Biochemist: The target is a DUF4174 domain-containing protein from Dyadobacter.

Target sequence: MLLLTDQPRRVLLFYKNENKEVWNKQTAELEANKAGVKDRDINIESYEFSKNPELWKKWKIDPSKSFTFILIGRDGGEKHRSEKVVSHQELFGKIDAMPMRKNEVR

Starting minibinder sequence: SEEERRERERMMEELRRRLAAGARNLAEYESKGIEMDPGEKAYLLRRMARELAMLRALAALSQ

Modelled complex:
């Protein structure tokens, strides 16, 4: 019966060790709002550049940026991208507008 | 067993609720004349097809 569960939403956080200030702020924002993150079934994945250089090519990430945020819906599609901190209000607002989110509210 | 029967009925009720919600969502987009994102729509339709198949299978076990 676990087969009734949907694919989770994904937030991919890409950062560089030499300048991780934005990544630190982003993870703190998500942790401070973890109830809303859990309610929206969001998996947070962080990838550091020196350990994952191939992912920069895969996701076409601007190598000049120290931080990249990518939101992926349940359908596997990219819904949003940012090189700055995404507030929980913006993140939750984008998810709450998604068709698949409407099935989850009642 | 009786526990298995109760569990089947709970799952059937959940499947019915999920199918109804999906149908209302699709109908809302259609009534407003707004196109649903194609990837989201495809995923929802695949999920509903799977849910319907499961519901029919569970209903057959309850006969």
């Amino acid at each position: 019966m676990l087969l009734l569960t949907d694919q989770p939403r994904r937030v991919l956080l890409f950062y560089k060790n030499e300048n991780k200030e934005v990544w630190n702020k982003q993870t703190a924002e998500l942790e401070a709002n973890k109830a809303g993150v859990k309610d929206r079934d969001i998996n947070i994945e962080s990838y550091e550049f020196s350990k994952n250089p191939e992912l920069w090519k895969k996701w076409k990430i601007d190598p000049s940026k120290s931080f990249t945020f990518i939101l992926i819906g349940r359908d596997g599609g990219e819904k949003h991208r940012s090189e700055k901190v995404v507030s929980h209000q913006e993140l939750f607002g984008k998810i709450d507008a998604m068709p698949m989110r409407k099935n989850e509210v009642r | 067993s009786e526990e298995e029967r109760r569990e089947r009925e709970r799952m059937m009720e959940e499947l019915r609720r999920r199918l109804a919600a999906g149908a209302r969502n699709l109908a809302e987009y259609e009534s407003k004349g707004i196109e649903m994102d194609p990837g989201e729509k495809a995923y929802l339709l695949r999920r509903m097809a799977r849910e319907l198949a499961m519901l029919r299978a569970l209903a057959a076990l309850s006969q």

Structural biologist: The complexes are computed models, and the binding outcomes are predicted from them rather than measured.

Biochemist: What does M11V/A21S/N25L do in the binder's first helix?

Structural biologist: Predicted binding is stronger, making this the best design so far. L25 trades asparagine's hydrogen bond to the target's P99 backbone for packing against target P99, N103 and R106. Where alanine only grazed target N103, S21 hydrogen-bonds to its backbone and side chain. V11 gives up a marginal contact with target M1, and binder E28 gains a salt bridge to target R106. The new packing and hydrogen bonds may both help.

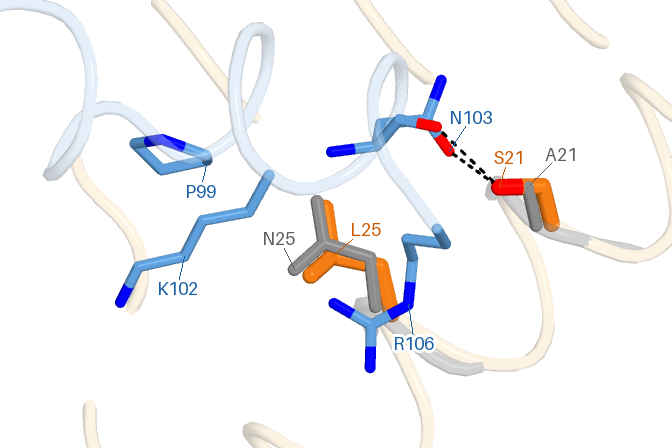
N25L and A21S are shown with old side chains in gray, new ones in orange, and target P99, K102, N103 and R106 in blue. Each close-up shows one of several predicted models, with close polar atoms joined by dashes; the text follows the consensus of the predictions, so the two can differ.

Biochemist: Building on that, what about R18Y/M36Q?

Structural biologist: It makes predicted binding much weaker. In helix 1, Y18 lies against target L4 and V105, replacing arginine's salt bridge to target D6. In the loop, the more polar Q36 loses methionine's contact with target P99. Binder E40 also loses its P99 contact and its hydrogen bond to the target's M100 backbone. Either substitution could be responsible.

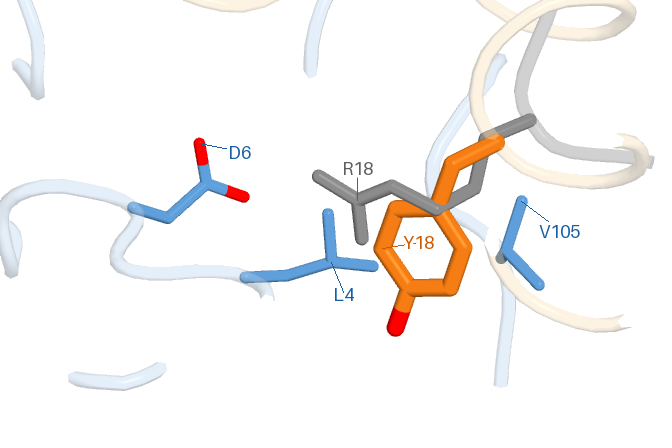
R18Y is shown with target L4, D6 and V105.

Biochemist: How does R18N/E40R/M54F fare?

Structural biologist: Predicted binding is far weaker, with no reliable placement of the binder. In helix 2, E40 had formed a salt bridge with target K79, so arginine there plausibly brings repulsion. But the variant also replaces R18, which paired with target D6, and M54, which touched target L3.

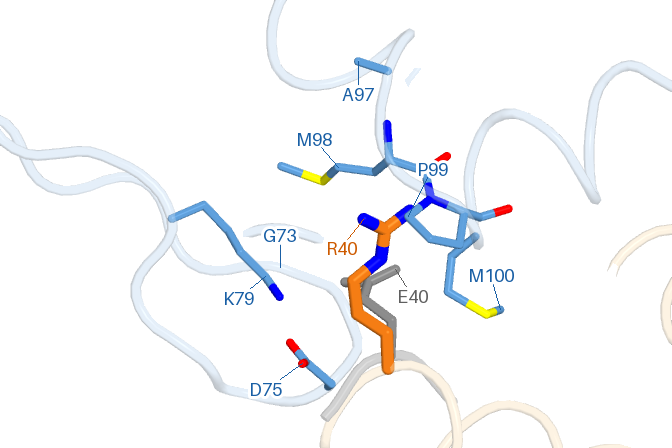
E40R is overlaid on the earlier design's pose, near target D75, K79, P99 and M100.

Biochemist: And L15F/E40P?

Structural biologist: Again predicted binding is much weaker, and the binding geometry is uncertain. Binder L15, in helix 1, had no consistent contact to lose. Proline at binder position 40 removes the carboxylate that paired with target K79 and may distort the helix, though its effect is not isolated.

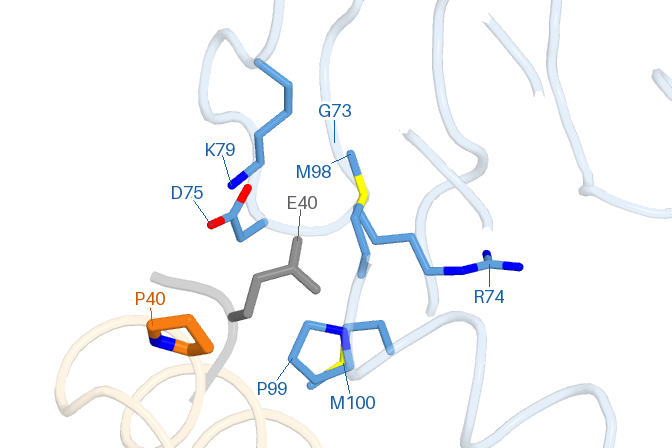
E40P appears with target D75, K79, P99 and M100.

Biochemist: What happens with R24E/R46A?

Structural biologist: Predicted binding is stronger, and both substitutions carry forward. In helix 1, R24 had put a positive charge beside target R106, and glutamate turns that pairing into a salt bridge. This is the likelier explanation, since binder position 46, in helix 2, makes no lasting contact before or after.

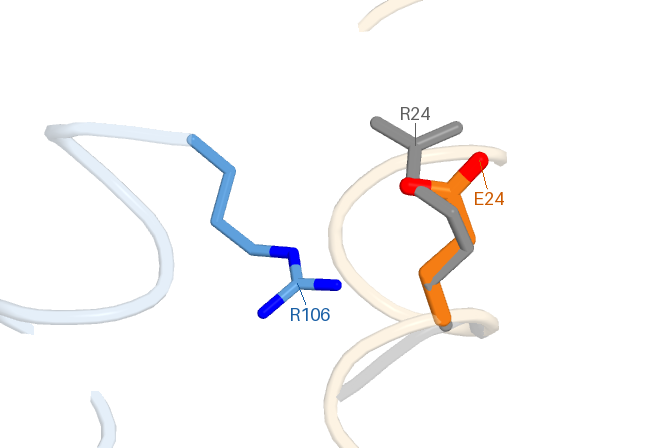
R24E is shown beside target R106.

Biochemist: What about E51Y/A59E, in the second helix?

Structural biologist: Predicted binding is essentially unchanged, so neither is kept. Y51 rests its ring on target L4, where glutamate had no stable contact, and position 59 stays out of the interface. Binder R47 gains a hydrogen bond to target N103, while binder R18 loses its salt bridge to target D6. The gains and losses may cancel.

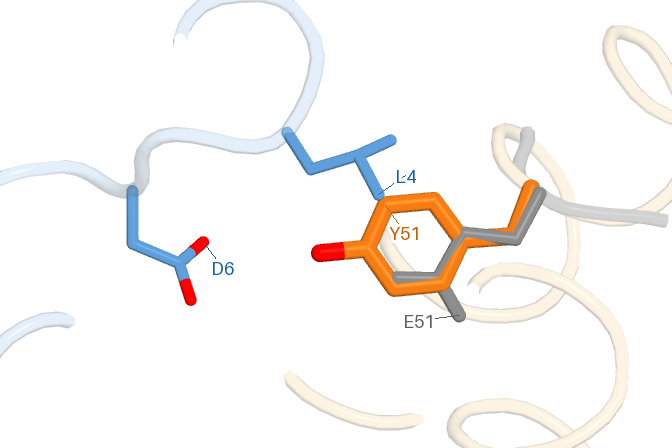
E51Y is drawn with target L4 and D6.

Biochemist: How does S21E/Y43R/L44F compare?

Structural biologist: This variant has far weaker predicted binding and no dependable pose. In helix 2, Y43 had nestled among target D6, Q7, R74, D75 and M100, hydrogen-bonding to D6 and the Q7 backbone. Binder L44 also touched M100, and binder S21 bonded to target N103. Losing the tyrosine ring or crowding those other sites could each spoil the fit.

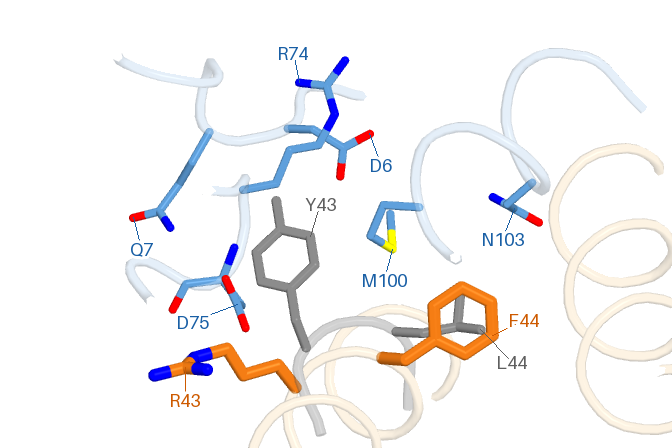
Y43R and L44F are overlaid on the earlier design's pose, with target D6, Q7, R74, D75, M100 and N103.

Biochemist: What comes of R18K/L44V?

Structural biologist: Much weaker predicted binding, although both substitutions are conservative. K18 keeps the charge but loses arginine's contacts with target L4 and D6. The shorter V44 scarcely reaches target M100, and binder E40 stops packing against M100 too. Side-chain reach and shape seem to matter at one or both positions.

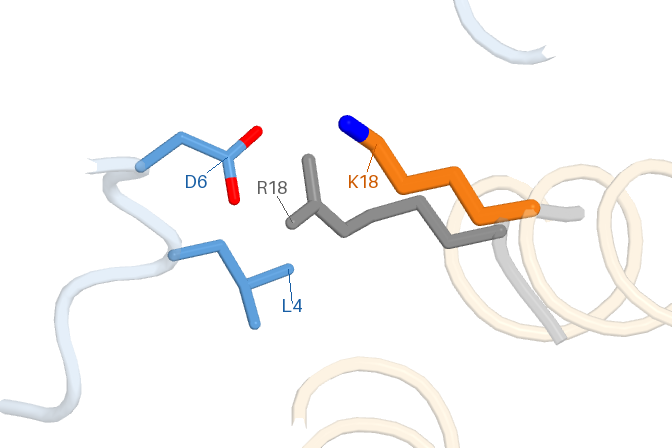
R18K appears with target L4 and D6.

Biochemist: And E28Y/E40H/Y43W?

Structural biologist: Predicted binding is far weaker, and the model cannot place the binder with confidence. The variant removes the acids that paired with target R106 and K79, and puts a larger ring where tyrosine hydrogen-bonded to target D6. Any of these could contribute.

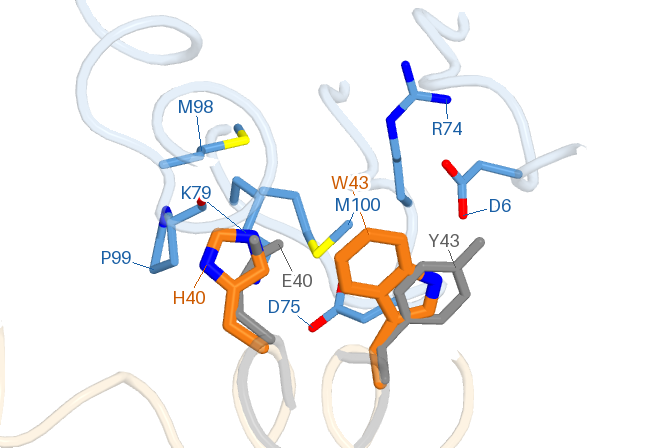
Y43W and E40H are superimposed on the earlier design's pose, near target D6, R74, D75, K79 and M100.

Biochemist: What does M36S/L58D do?

Structural biologist: It leaves predicted binding much weaker. In the loop, S36 still touches target P99, and position 58 in helix 2 has no persistent contact either way, so the local contacts explain little. Elsewhere the interface shifts: binder L25 moves from target N103 toward K102, and binder R18 exchanges its salt bridge with target D6 for a backbone hydrogen bond to N103.

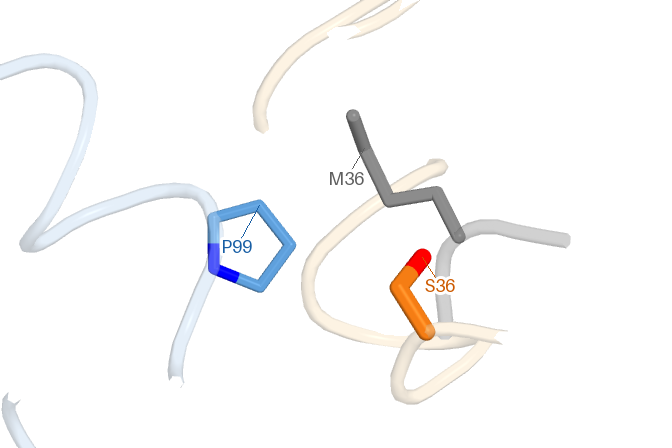
M36S is shown next to target P99.

Biochemist: How about R50D/E51Y/A53V?

Structural biologist: Predicted binding is stronger, and this becomes the best design so far. Of these helix 2 positions, only 51 gains a contact, with tyrosine against target L4. Binder R17 now hydrogen-bonds to the backbones of target E104 and R106, while binder R18 loses its salt bridge and S21 its bonds to target N103. E51Y brought no net gain alongside A59E, so I cannot credit tyrosine alone.

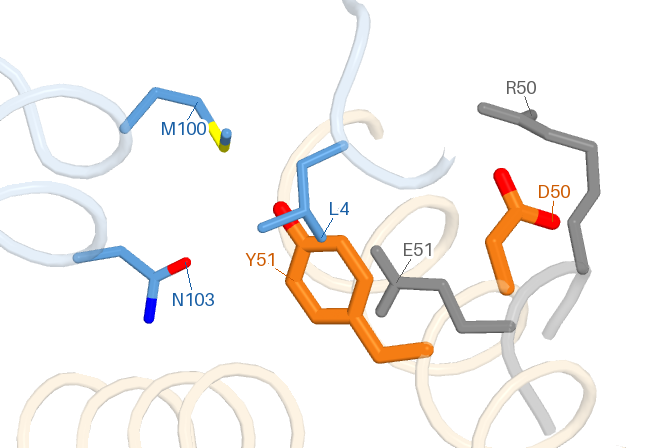
E51Y and R50D are drawn with target L4, M100 and N103.

Biochemist: What is the effect of L45K alone?

Structural biologist: Stronger predicted binding, so it is kept. Neither leucine nor lysine at this helix 2 position consistently touches the target, and binder L58 loses a contact with target L3, so the contacts do not explain the gain. Lysine may simply suit a site facing solvent.

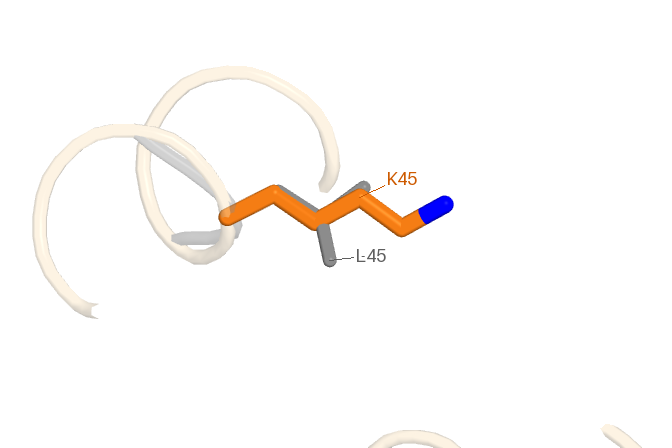
L45K is shown with no target residue close enough to draw.

Biochemist: And D37A, in the binder's loop?

Structural biologist: Predicted binding is weaker. Aspartate sat near the like charge of target D75 but formed a salt bridge with target K79, and alanine does neither. Binder E40 also loses its packing against target M98 and its hydrogen bond to the M100 backbone. The bridge, and perhaps support for E40, apparently outweighs the repulsion.

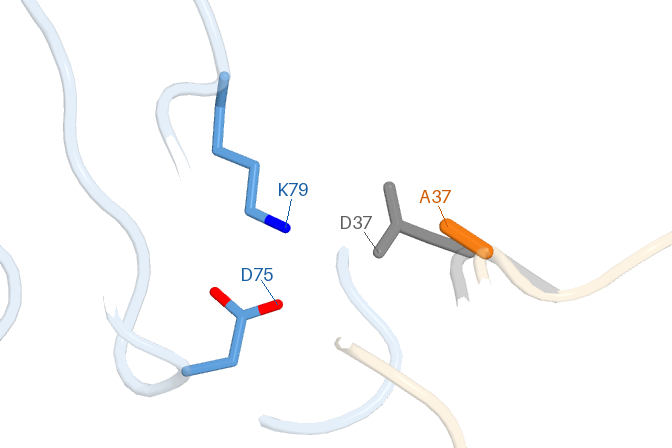
D37A appears with target D75 and K79.

Biochemist: What happens with G22H/L25E/Y43V?

Structural biologist: Predicted binding becomes far weaker, with no trustworthy arrangement of the complex. Histidine adds bulk where glycine just brushed target N103. Glutamate puts a charge where leucine lay against target K102, N103 and R106. Valine lacks both tyrosine's ring and its hydroxyl for bonding to target D6. Their effects cannot be separated.

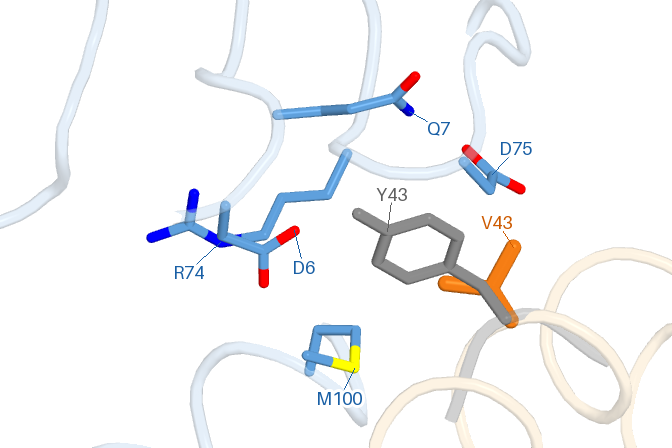
Y43V is overlaid on the earlier design's pose, among target D6, Q7, R74, D75 and M100.

Biochemist: How does R47Q/A59E do?

Structural biologist: Its predicted binding is weaker. In helix 2, R47 packed against target D6, formed a salt bridge with it and hydrogen-bonded to the target's T5 backbone. Neutral Q47 makes only a hydrogen bond to D6, while helix 1 gains some contacts and loses others. Position 59 remains out of contact, so losing arginine is the likelier cause.

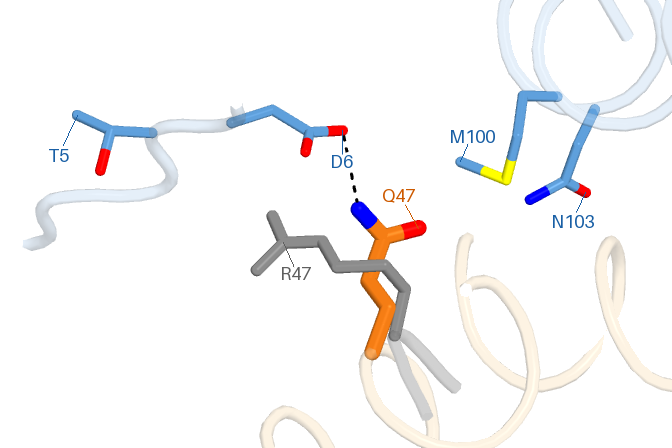
R47Q is shown with target T5, D6, M100 and N103.

Biochemist: What about A46E?

Structural biologist: Predicted binding stays about the same, and alanine is retained. Neither side chain engages the target steadily, which suggests this helix 2 position is tolerant.

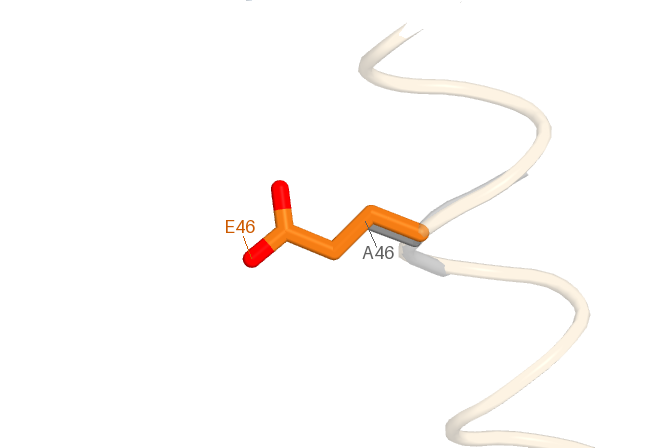
A46E is shown without target residues, as none lies close enough.

Biochemist: Which design is best overall?

Structural biologist: The one carrying M11V/A21S/R24E/N25L/L45K/R46A/R50D/E51Y/A53V. Its predicted binding is far stronger than the starting design's, and its interface is modelled with confidence.

Final sequence: SEEERRERERVMEELRRRLASGAELLAEYESKGIEMDPGEKAYLKARMADYLVMLRALAALSQ

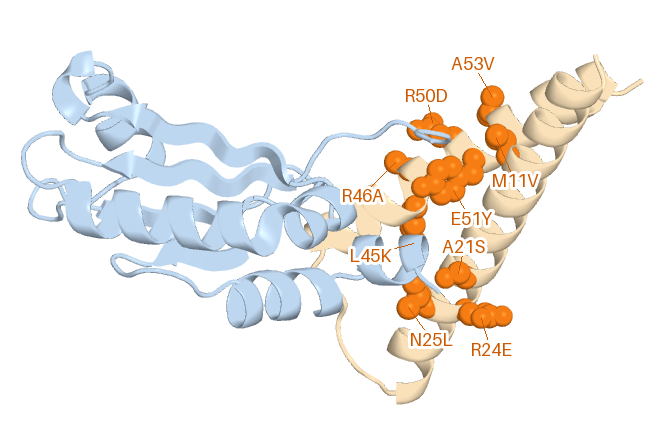
The whole final complex shows the target in pale blue and the binder in pale orange, with side chains that differ from the start as orange spheres.

Biochemist: So what does this target want from a binder?

Structural biologist: The predictions favor acids at binder positions 37 and 40, facing target K79, with the clearest evidence for D37. They favor tyrosine at 43, lying against target R74, D75 and M100 and bonding to D6, and arginine at 47 to pair with that same aspartate. Leucine at 44 and methionine at 36 supply nonpolar cover for target M100 and P99.

On binder helix 1, they favor leucine at 25 against target K102, N103 and R106, and acids at 24 and 28 near R106, although only E28 retains a steady bridge in the final model. Arginines at 17 and 18 engage the target's C-terminal end, while binder V11, L15 and M54 meet target L3 and L4. Away from the interface, lysine is preferred to leucine at binder position 45.

The predictions argue against removing the binder's charges at 37 and 47, or placing a positive charge at 24. Every variant replacing binder R18, M36, E40, Y43 or L44 has much weaker predicted binding. Each also changes something else, so the individual costs are uncertain, but the predictions favor keeping those side chains.